# Sequence changes in a minibinder against an Acidobacteriota DUF971 domain-containing protein

Target, the DUF971 domain-containing protein: MLPILAVVGPWNRRLVTPLSARETVSIEPVEVRRMPEQKRLAMEWADGAETVYDYSLLRGYCPCAGCQGHLVREIEYKPPRTPVDLFLIEPVGNYALSFLFSDGHHTGIYRFEFLRTLEQREQRRQERLRAASGAKPTG

Starting minibinder: QIRIYKFDREFYRELLLRIMKENKETRIKIPRGRIEVEEDGEEREREVLIFEVEFDGKRIIFIFLLEDQ

The predicted pose of the binder on its target:
Amino acid sequence: MLPILAVVGPWNRRLVTPLSARETVSIEPVEVRRMPEQKRLAMEWADGAETVYDYSLLRGYCPCAGCQGHLVREIEYKPPRTPVDLFLIEPVGNYALSFLFSDGHHTGIYRFEFLRTLEQREQRRQERLRAASGAKPTG
Amino acid sequence: QIRIYKFDREFYRELLLRIMKENKETRIKIPRGRIEVEEDGEEREREVLIFEVEFDGKRIIFIFLLEDQ
């Protein structure tokens, strides 16, 4: 387990030597903003994109085995039973985040690629639901 | 002069949980790169992921060391 280091003294971002272009990935976050009054998380990405997530979207798409089961072909949305708050954000390696939600759930590992495409995944799910019920009653 | 202290994840979690339970908007800037750390009397560059946590006009800096692999 890698240690966390806390800095005491005058911190300056110039202390960080940037990674070379060869060492960067195009889909990494540069900022995360927690907005608890709206129950939303916003992320800014290195390529300039921005994504925004309801806490319930993040919680319902938790990719862990406890939420998805052992025979998962595709991560599916499972609506949380009650509204949730987001209490903690922690990096997992250089490739993912984990979250602690107010219901105590904390076992999901959300890869950056998964987070980046999650809005589109949810949009496709909504489209499938509309198509499955899209024949309106005609009489 | 900057001093770097080793902390465990439980301290990080306890501190951030306290901050976030006050229901305040928080911003985490995530610069990545290398910093120089002292190991065995020599300075070495280590790859890091940094959380610059901003809340209520304050800032706390956490540095997560990445594996050498």
């Amino acid at each position: 387990m890698l240690p966390i280091l806390a800095v005491v003294g005058p911190w300056n971002r110039r202390l960080v030597t940037p990674l070379s272009a060869r060492e960067t990935v195009s889909i990494e976050p540069v900022e995360v903003r927690r907005m608890p009054e709206q129950k939303r998380l916003a992320m800014e990405w290195a390529d300039g994109a921005e994504t925004v997530y309801d806490y319930s979207l993040l919680r319902g798409y938790c990719p862990c085995a406890g939420c998805q089961g052992h025979l998962v072909r595709e991560i599916e949305y499972k609506p949380p039973r009650t509204p949730v708050d987001l209490f903690l954000i922690e990096p997992v390696g250089n490739y993912a985040l984990s979250f602690l939600f107010s219901d105590g759930h904390h076992t999901g590992i959300y890869r950056f690629e998964f987070l980046r495409t999650l809005e589109q995944r949810e949009q496709r799910r909504q489209e499938r639901l509309r198509a499955a019920s899209g024949a309106k009653p005609t009489g | 002069q900057i001093r770097i202290y080793k902390f465990d994840r439980e301290f990080y979690r306890e501190l951030l949980l306290r901050i976030m339970k006050e229901n305040k908007e928080t911003r985490i800037k995530i610069p990545r790169g290398r910093i120089e750390v002292e190991e065995d009397g020599e300075e070495r560059e280590r790859e890091v992921l940094i959380f610059e946590v901003e809340f209520d006009g304050k800032r706390i800096i956490f540095i997560f060391l990445l594996e050498d692999q």

All structures and effects on binding described here were calculated, and none was measured.

## Y5L + F7R + L17E + R44E

Predicted affinity rose over the starting sequence, and this design became the reference for later changes. On the binder's first strand, L5 and R7 preserved backbone hydrogen bonds to target A6 and I4, so that pairing did not require aromatic side chains. Helix position 17 switched from target F87 to L100, while position 44 stayed off the interface. No single change could be credited.

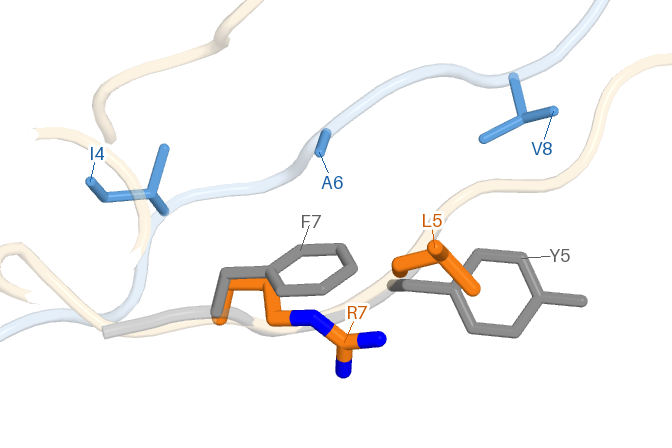
Y5L and F7R beside target I4, A6 and V8, with old side chains gray, new ones orange and target residues blue. Dashes in these pictures mark polar contacts in a single prediction; only those that persist from model to model count as bonds in the text.

## L5Y + K24F + F51L + E67K

The calculation strongly disfavored this design. Binder F51, on the fourth strand, had covered target I89, E90 and P91, whereas the smaller leucine reached only P91. Loop position 24 lost its salt bridge to target E37, and position 67 loosened from target L2. Poorer filling around position 51 plausibly contributed.

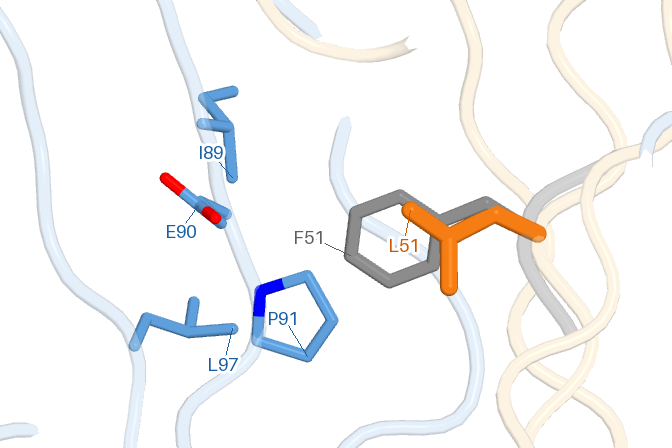
F51L with target I89, E90, P91 and L97.

## L16Q + K24L + R27E + L65N

This set was expected to reduce affinity. On the binder's second strand, R27E replaced a salt bridge to target E31 with a probably repulsive pairing of acids. K24L removed the bridge to target E37, and polar N65 largely withdrew from target L2 and P3. Binder Q16 still met target L88.

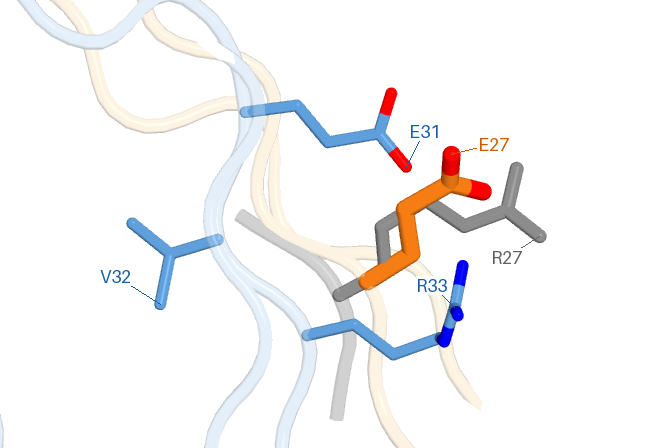
R27E with target E31, V32 and R33.

## K21V + I61M

Predicted affinity fell sharply. The long side chain of binder K21 had rested against target F87, which valine did not steadily reach. On the fifth strand, M61 retained contact with target V7 and W11, but its neighbor I63 lost W11. Both aromatic target residues may have been less well covered.

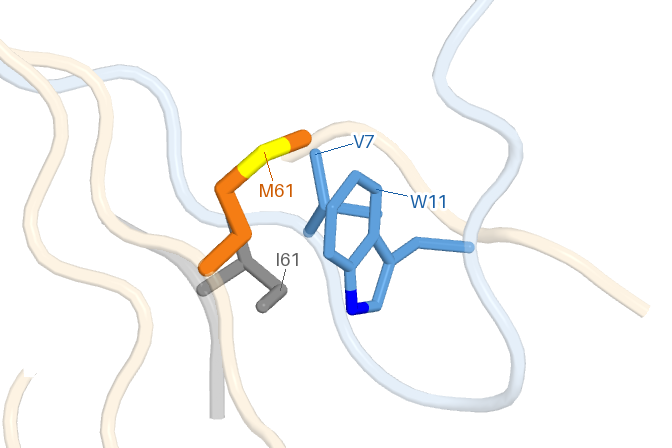
I61M with target V7 and W11.

## E17M + R46Q

The design scored below the reference. Binder position 17 moved from target L100 to L88, and position 46 lost a marginal contact with target L2. The binder also shifted, separating its K21 from target F87, so the cost may have extended beyond the changed residues.

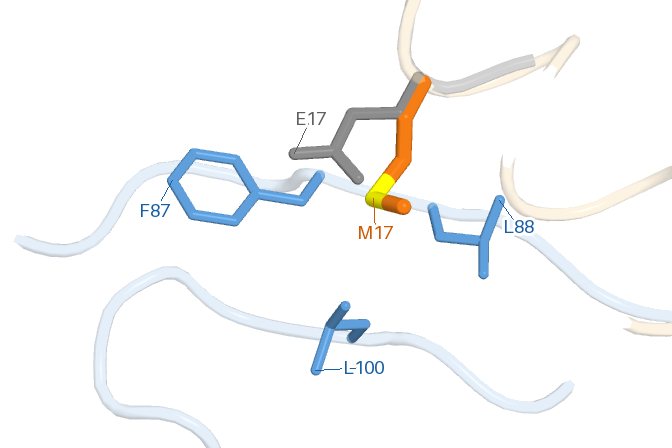
E17M with target F87, L88 and L100, the old binder overlaid on the new pose.

## K24V + T26V

The calculation favored this pair, which was carried forward in the new reference. Binder position 24 gave up its salt bridge to target E37 and formed a backbone hydrogen bond with target R34. Position 26 kept its strand pairing with R34 but exchanged an additional hydrogen bond for nonpolar contact. Valine suits strands and may have fitted the aliphatic stem of that arginine, although neither change was tested alone.

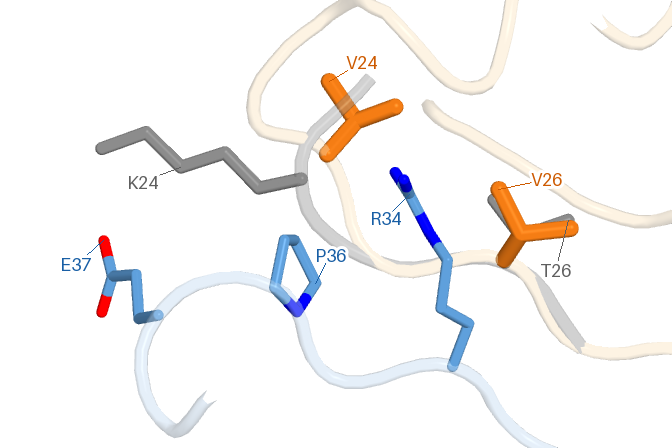
T26V and K24V with target R34, P36 and E37.

## K29H + I61L

A large drop in affinity was predicted. Binder H29 gained a hydrogen bond to target E31, while L61 kept its backbone bond to target V7 but moved its side chain toward P10. The pose shifted, and binder R9 lost its links to target E90 and P91, which probably outweighed the new bond.

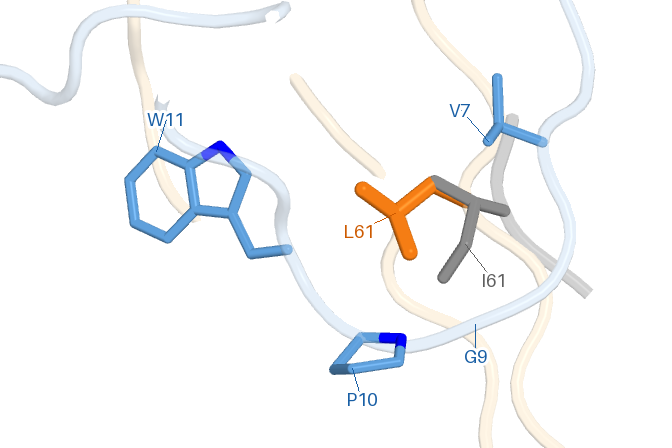
I61L with target V7, G9, P10 and W11.

## R7L + Y12E + K21W + N23H

This design scored far below the reference. Helix residue Y12 had hydrogen-bonded to the backbone of target I89 and lain against E90; glutamate lost that bond and brought a like charge near E90. Binder position 7 lost its pairing with target I4, and W21 left target F87. The backbone bond from binder H23 to target R34 apparently did not compensate.

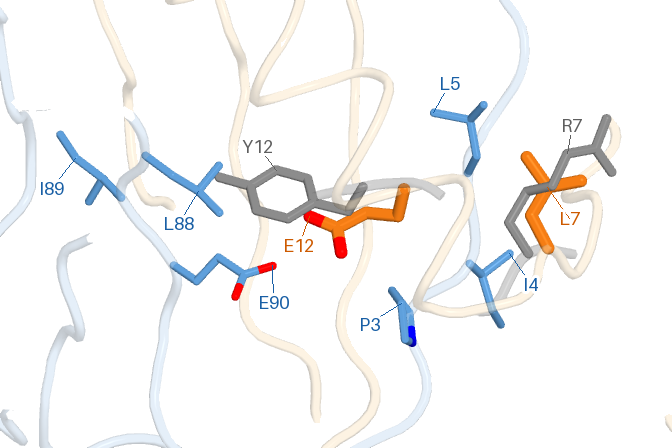
Y12E and R7L with target P3 to L5 and L88 to E90.

## E25D + R34L

Predicted affinity fell. The shorter D25 in the binder's loop no longer reached target M35, a possible cause. On the third strand, binder L34 maintained backbone pairing with target T17 and added contact with L19, yet the design gained nothing overall.

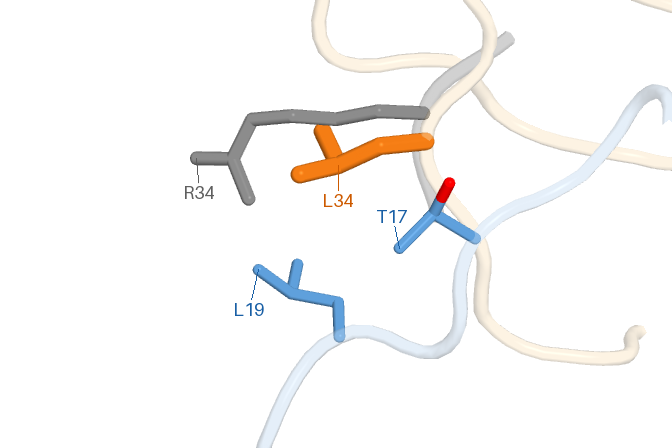
Binder R34L with target T17 and L19.

## V26W + I28V + E45Q + E67F

These changes were expected to reduce affinity substantially. On the second strand, the shortened V28 lost target I89, which the bulky W26 now touched. Binder F67 added contact with target P3, but binder R9 detached from target E90 and P91. Redistributing bulk along the strand may have unsettled the helix.

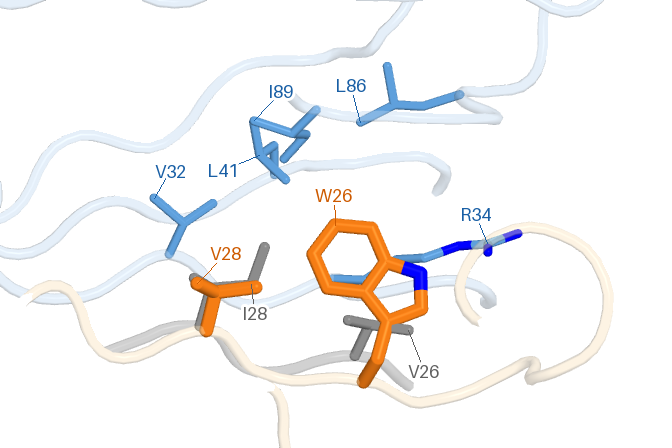
V26W and I28V with target V32, R34, L41, L86 and I89.

## R3V + M20L + E52D + I61E

The calculation disfavored this combination. Binder L20 preserved methionine's contacts, but V3 lost backbone pairing with target V8, and the shorter D52 lost its bonds to target W11 and R13. Binder E61 took up a salt bridge with R13 while abandoning target V7 and W11, probably a poor exchange beside a nonpolar surface.

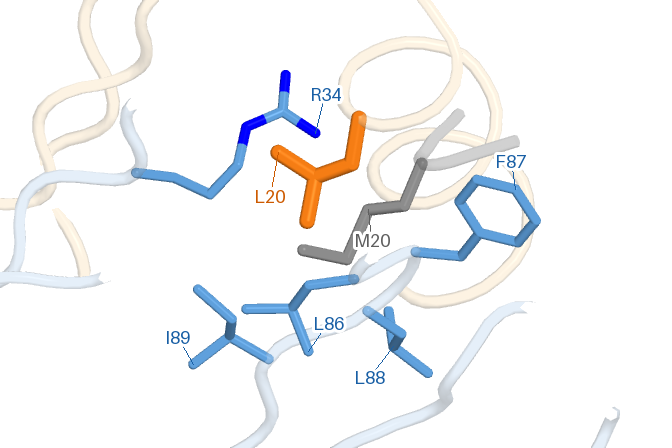
M20L with target R34 and L86 to I89.

## I50W + L65V

The design scored far below the reference, and no reliable binding arrangement was obtained. Binder I50 had sat against target W11 and V16, and binder L65 against target P3. Tryptophan may have been too large for position 50, but the new contacts could not be assessed.

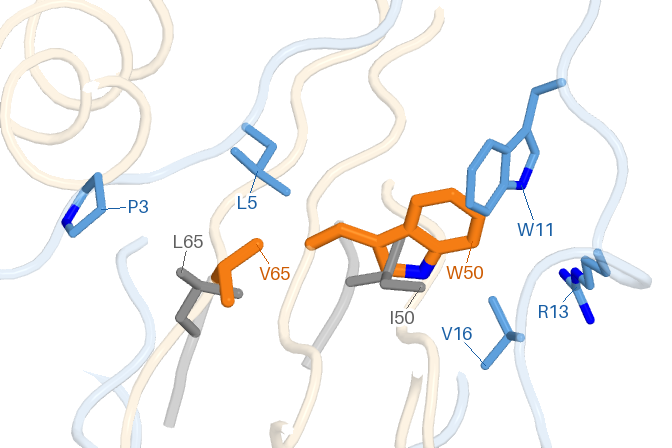
L65V and I50W overlaid on the earlier pose, with target P3, L5, W11, R13 and V16.

## I2E + E17T

Predicted affinity was essentially unchanged, and the reference was retained. Near the binder's N terminus, position 2 lost contact with target P10, while T17 only grazed target F87, L88 and L100. The original contacts at both positions therefore appeared dispensable.

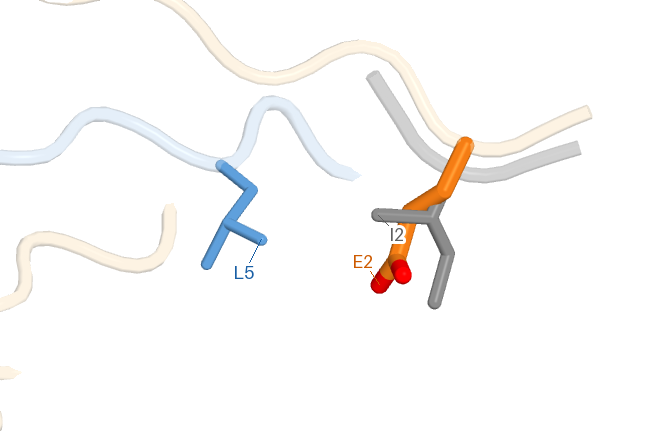
I2E with target L5, the old binder overlaid on the new pose.

## R13K + R32G

This pair was expected to reduce affinity. Binder K13 stayed against target L88 and E90 but, despite its charge, lost the salt bridge to E90. Glycine at binder position 32 removed the bridge to target E28 and the contact with L19. Binder F51 also left target I89 and E90. The arginines may have supplied useful reach as well as charge.

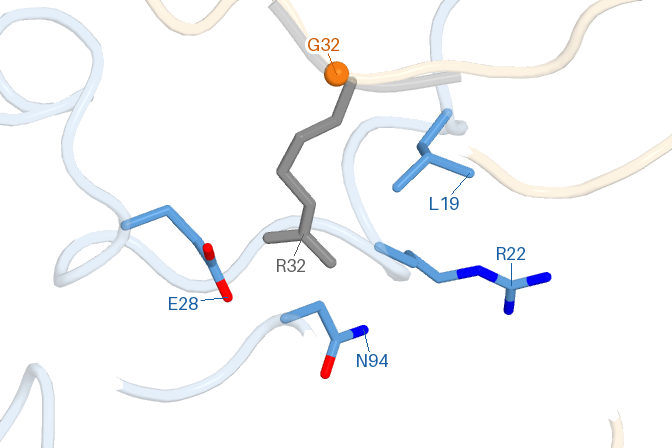
R32G with target L19, R22, E28 and N94.

## V24T + K29M + E45S + I50T

The design scored below the reference. Binder T24 lost the backbone bond to target R34, and the smaller, polar T50 lost target W11 and scarcely reached V16. Binder positions 29 and 45 were peripheral before and after, making the other changes likelier causes.

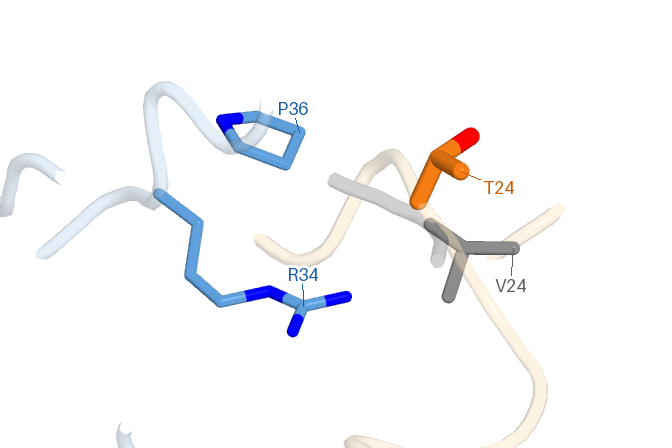
V24T with target R34 and P36.

## I2L + I4L + L5T + I28H

The calculation strongly disfavored this set and could not place the binder with confidence. Binder I4 and L5 had lined target L5 and A6, while binder I28 had paired with target V32 and touched I89. Polar histidine may have suited that nonpolar site poorly, but the first strand was altered too.

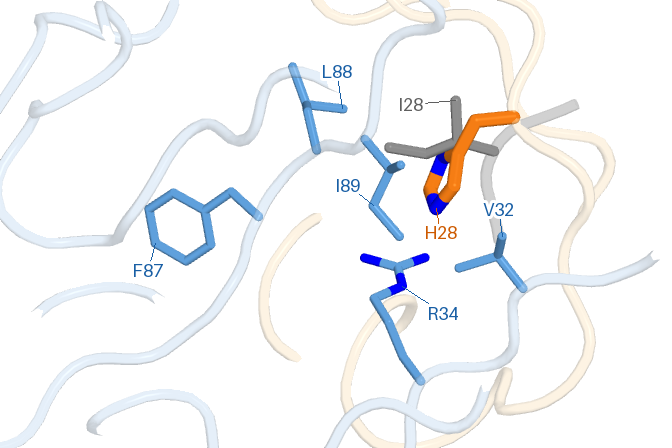
I28H with target V32, R34 and F87 to I89.

## Q1H + E17M + E22D + R32P

Predicted affinity declined. Proline at binder position 32 lost target E28 and L19, and binder F51 left target I89 and E90, as in the design with glycine there. Binder D22 kept its backbone bond to target R34, M17 added target L88, and position 1 remained peripheral. Losing R32 was a plausible cause.

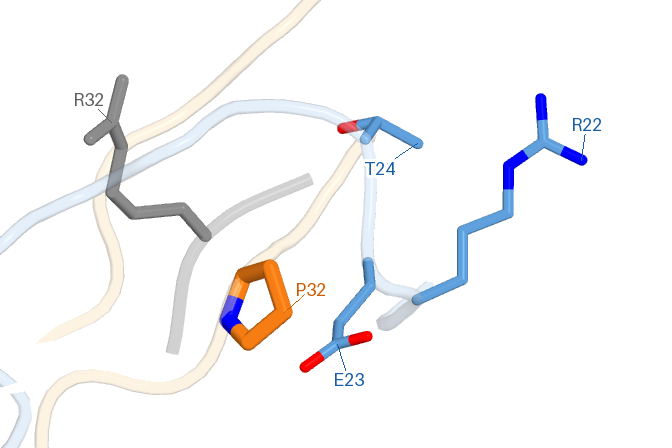
R32P with target R22, E23 and T24, the old binder overlaid on the new pose.

## I4V + N23I + R27K + I35Y

Affinity was predicted to fall steeply. Binder Y35 extended from target V16 to T17 and P18, and new backbone bonds formed nearby. However, binder K27 lost the salt bridge to target E31, V4 moved from target L5 to W11, and I63 also left L5. The local gains may have come at the expense of fit elsewhere.

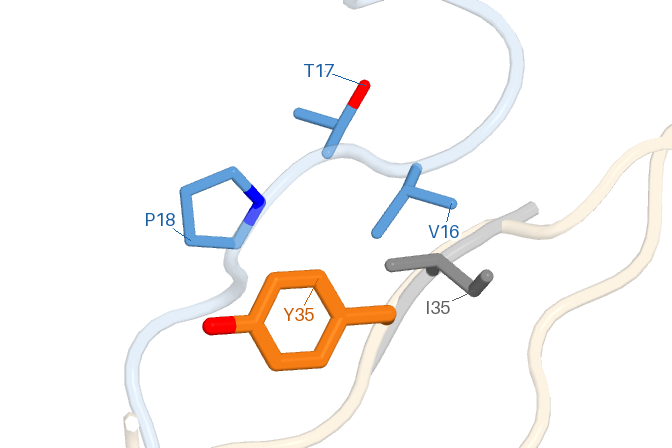
I35Y with target V16, T17 and P18.

## V26W + R27H + E45R + I61W

This design scored well below the reference, by a large margin. Binder W61 lost the backbone bond to target V7 and the contact with W11, touching P10 instead. Binder W26 reached target L41 and I89 while binder M20 lost L88 and I89, suggesting competition for space. Binder H27 made a hydrogen bond to target E31 in place of the salt bridge, and position 45 stayed marginal.

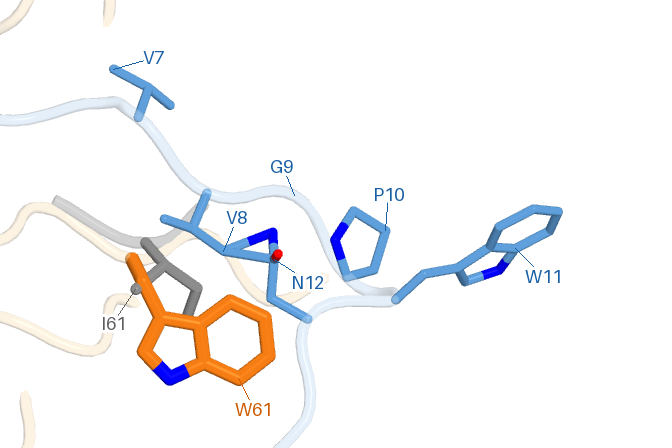
I61W with target V7 to N12.

## The best design and the target's preferences

The best design carried Y5L + F7R + L17E + K24V + T26V + R44E. It scored above the starting minibinder, and its interface was modelled with confidence.

Final sequence: QIRILKRDREFYRELLERIMKENVEVRIKIPRGRIEVEEDGEEEEREVLIFEVEFDGKRIIFIFLLEDQ

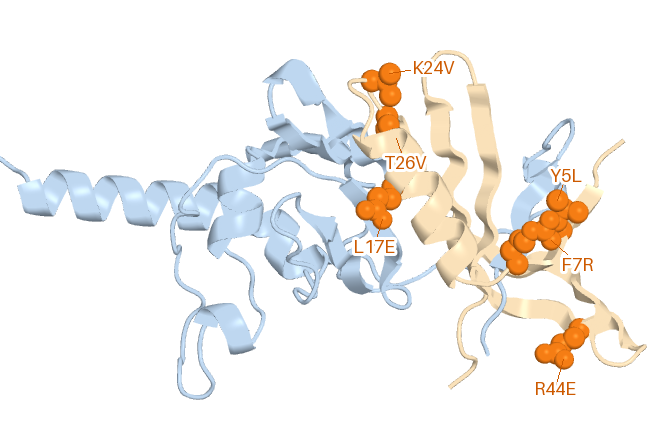
The final complex, with the target pale blue, the binder pale orange and side chains differing from the start as orange spheres.

The predictions favored extensive backbone pairing: binder positions 3, 5, 7, 61 and 63 along target I4 to V8, and positions 26, 28 and 30 along target V30 to R34. Around these strands they favored moderately sized nonpolar side chains, with binder I50, I61 and I63 against target W11, V24 and V26 beside target R34, and I28 against target I89. Binder M20, K21 and the aromatic Y12 and F51 covered target F87 to P91.

The favored charged residues were long ones: binder R9 and R13 for target E90, R27 for target E31, R32 for target E28, and E52 for target R13. Binder positions 2 and 17 appeared more tolerant.

Because changes always came in groups, individual preferences remained inferences. The calculations argued against acids facing target E31 or E90, shortened salt-bridge partners at binder positions 13, 27, 32 and 52, tryptophan at 26 or 50, polar residues at 28 or 50, and every tested replacement of I61.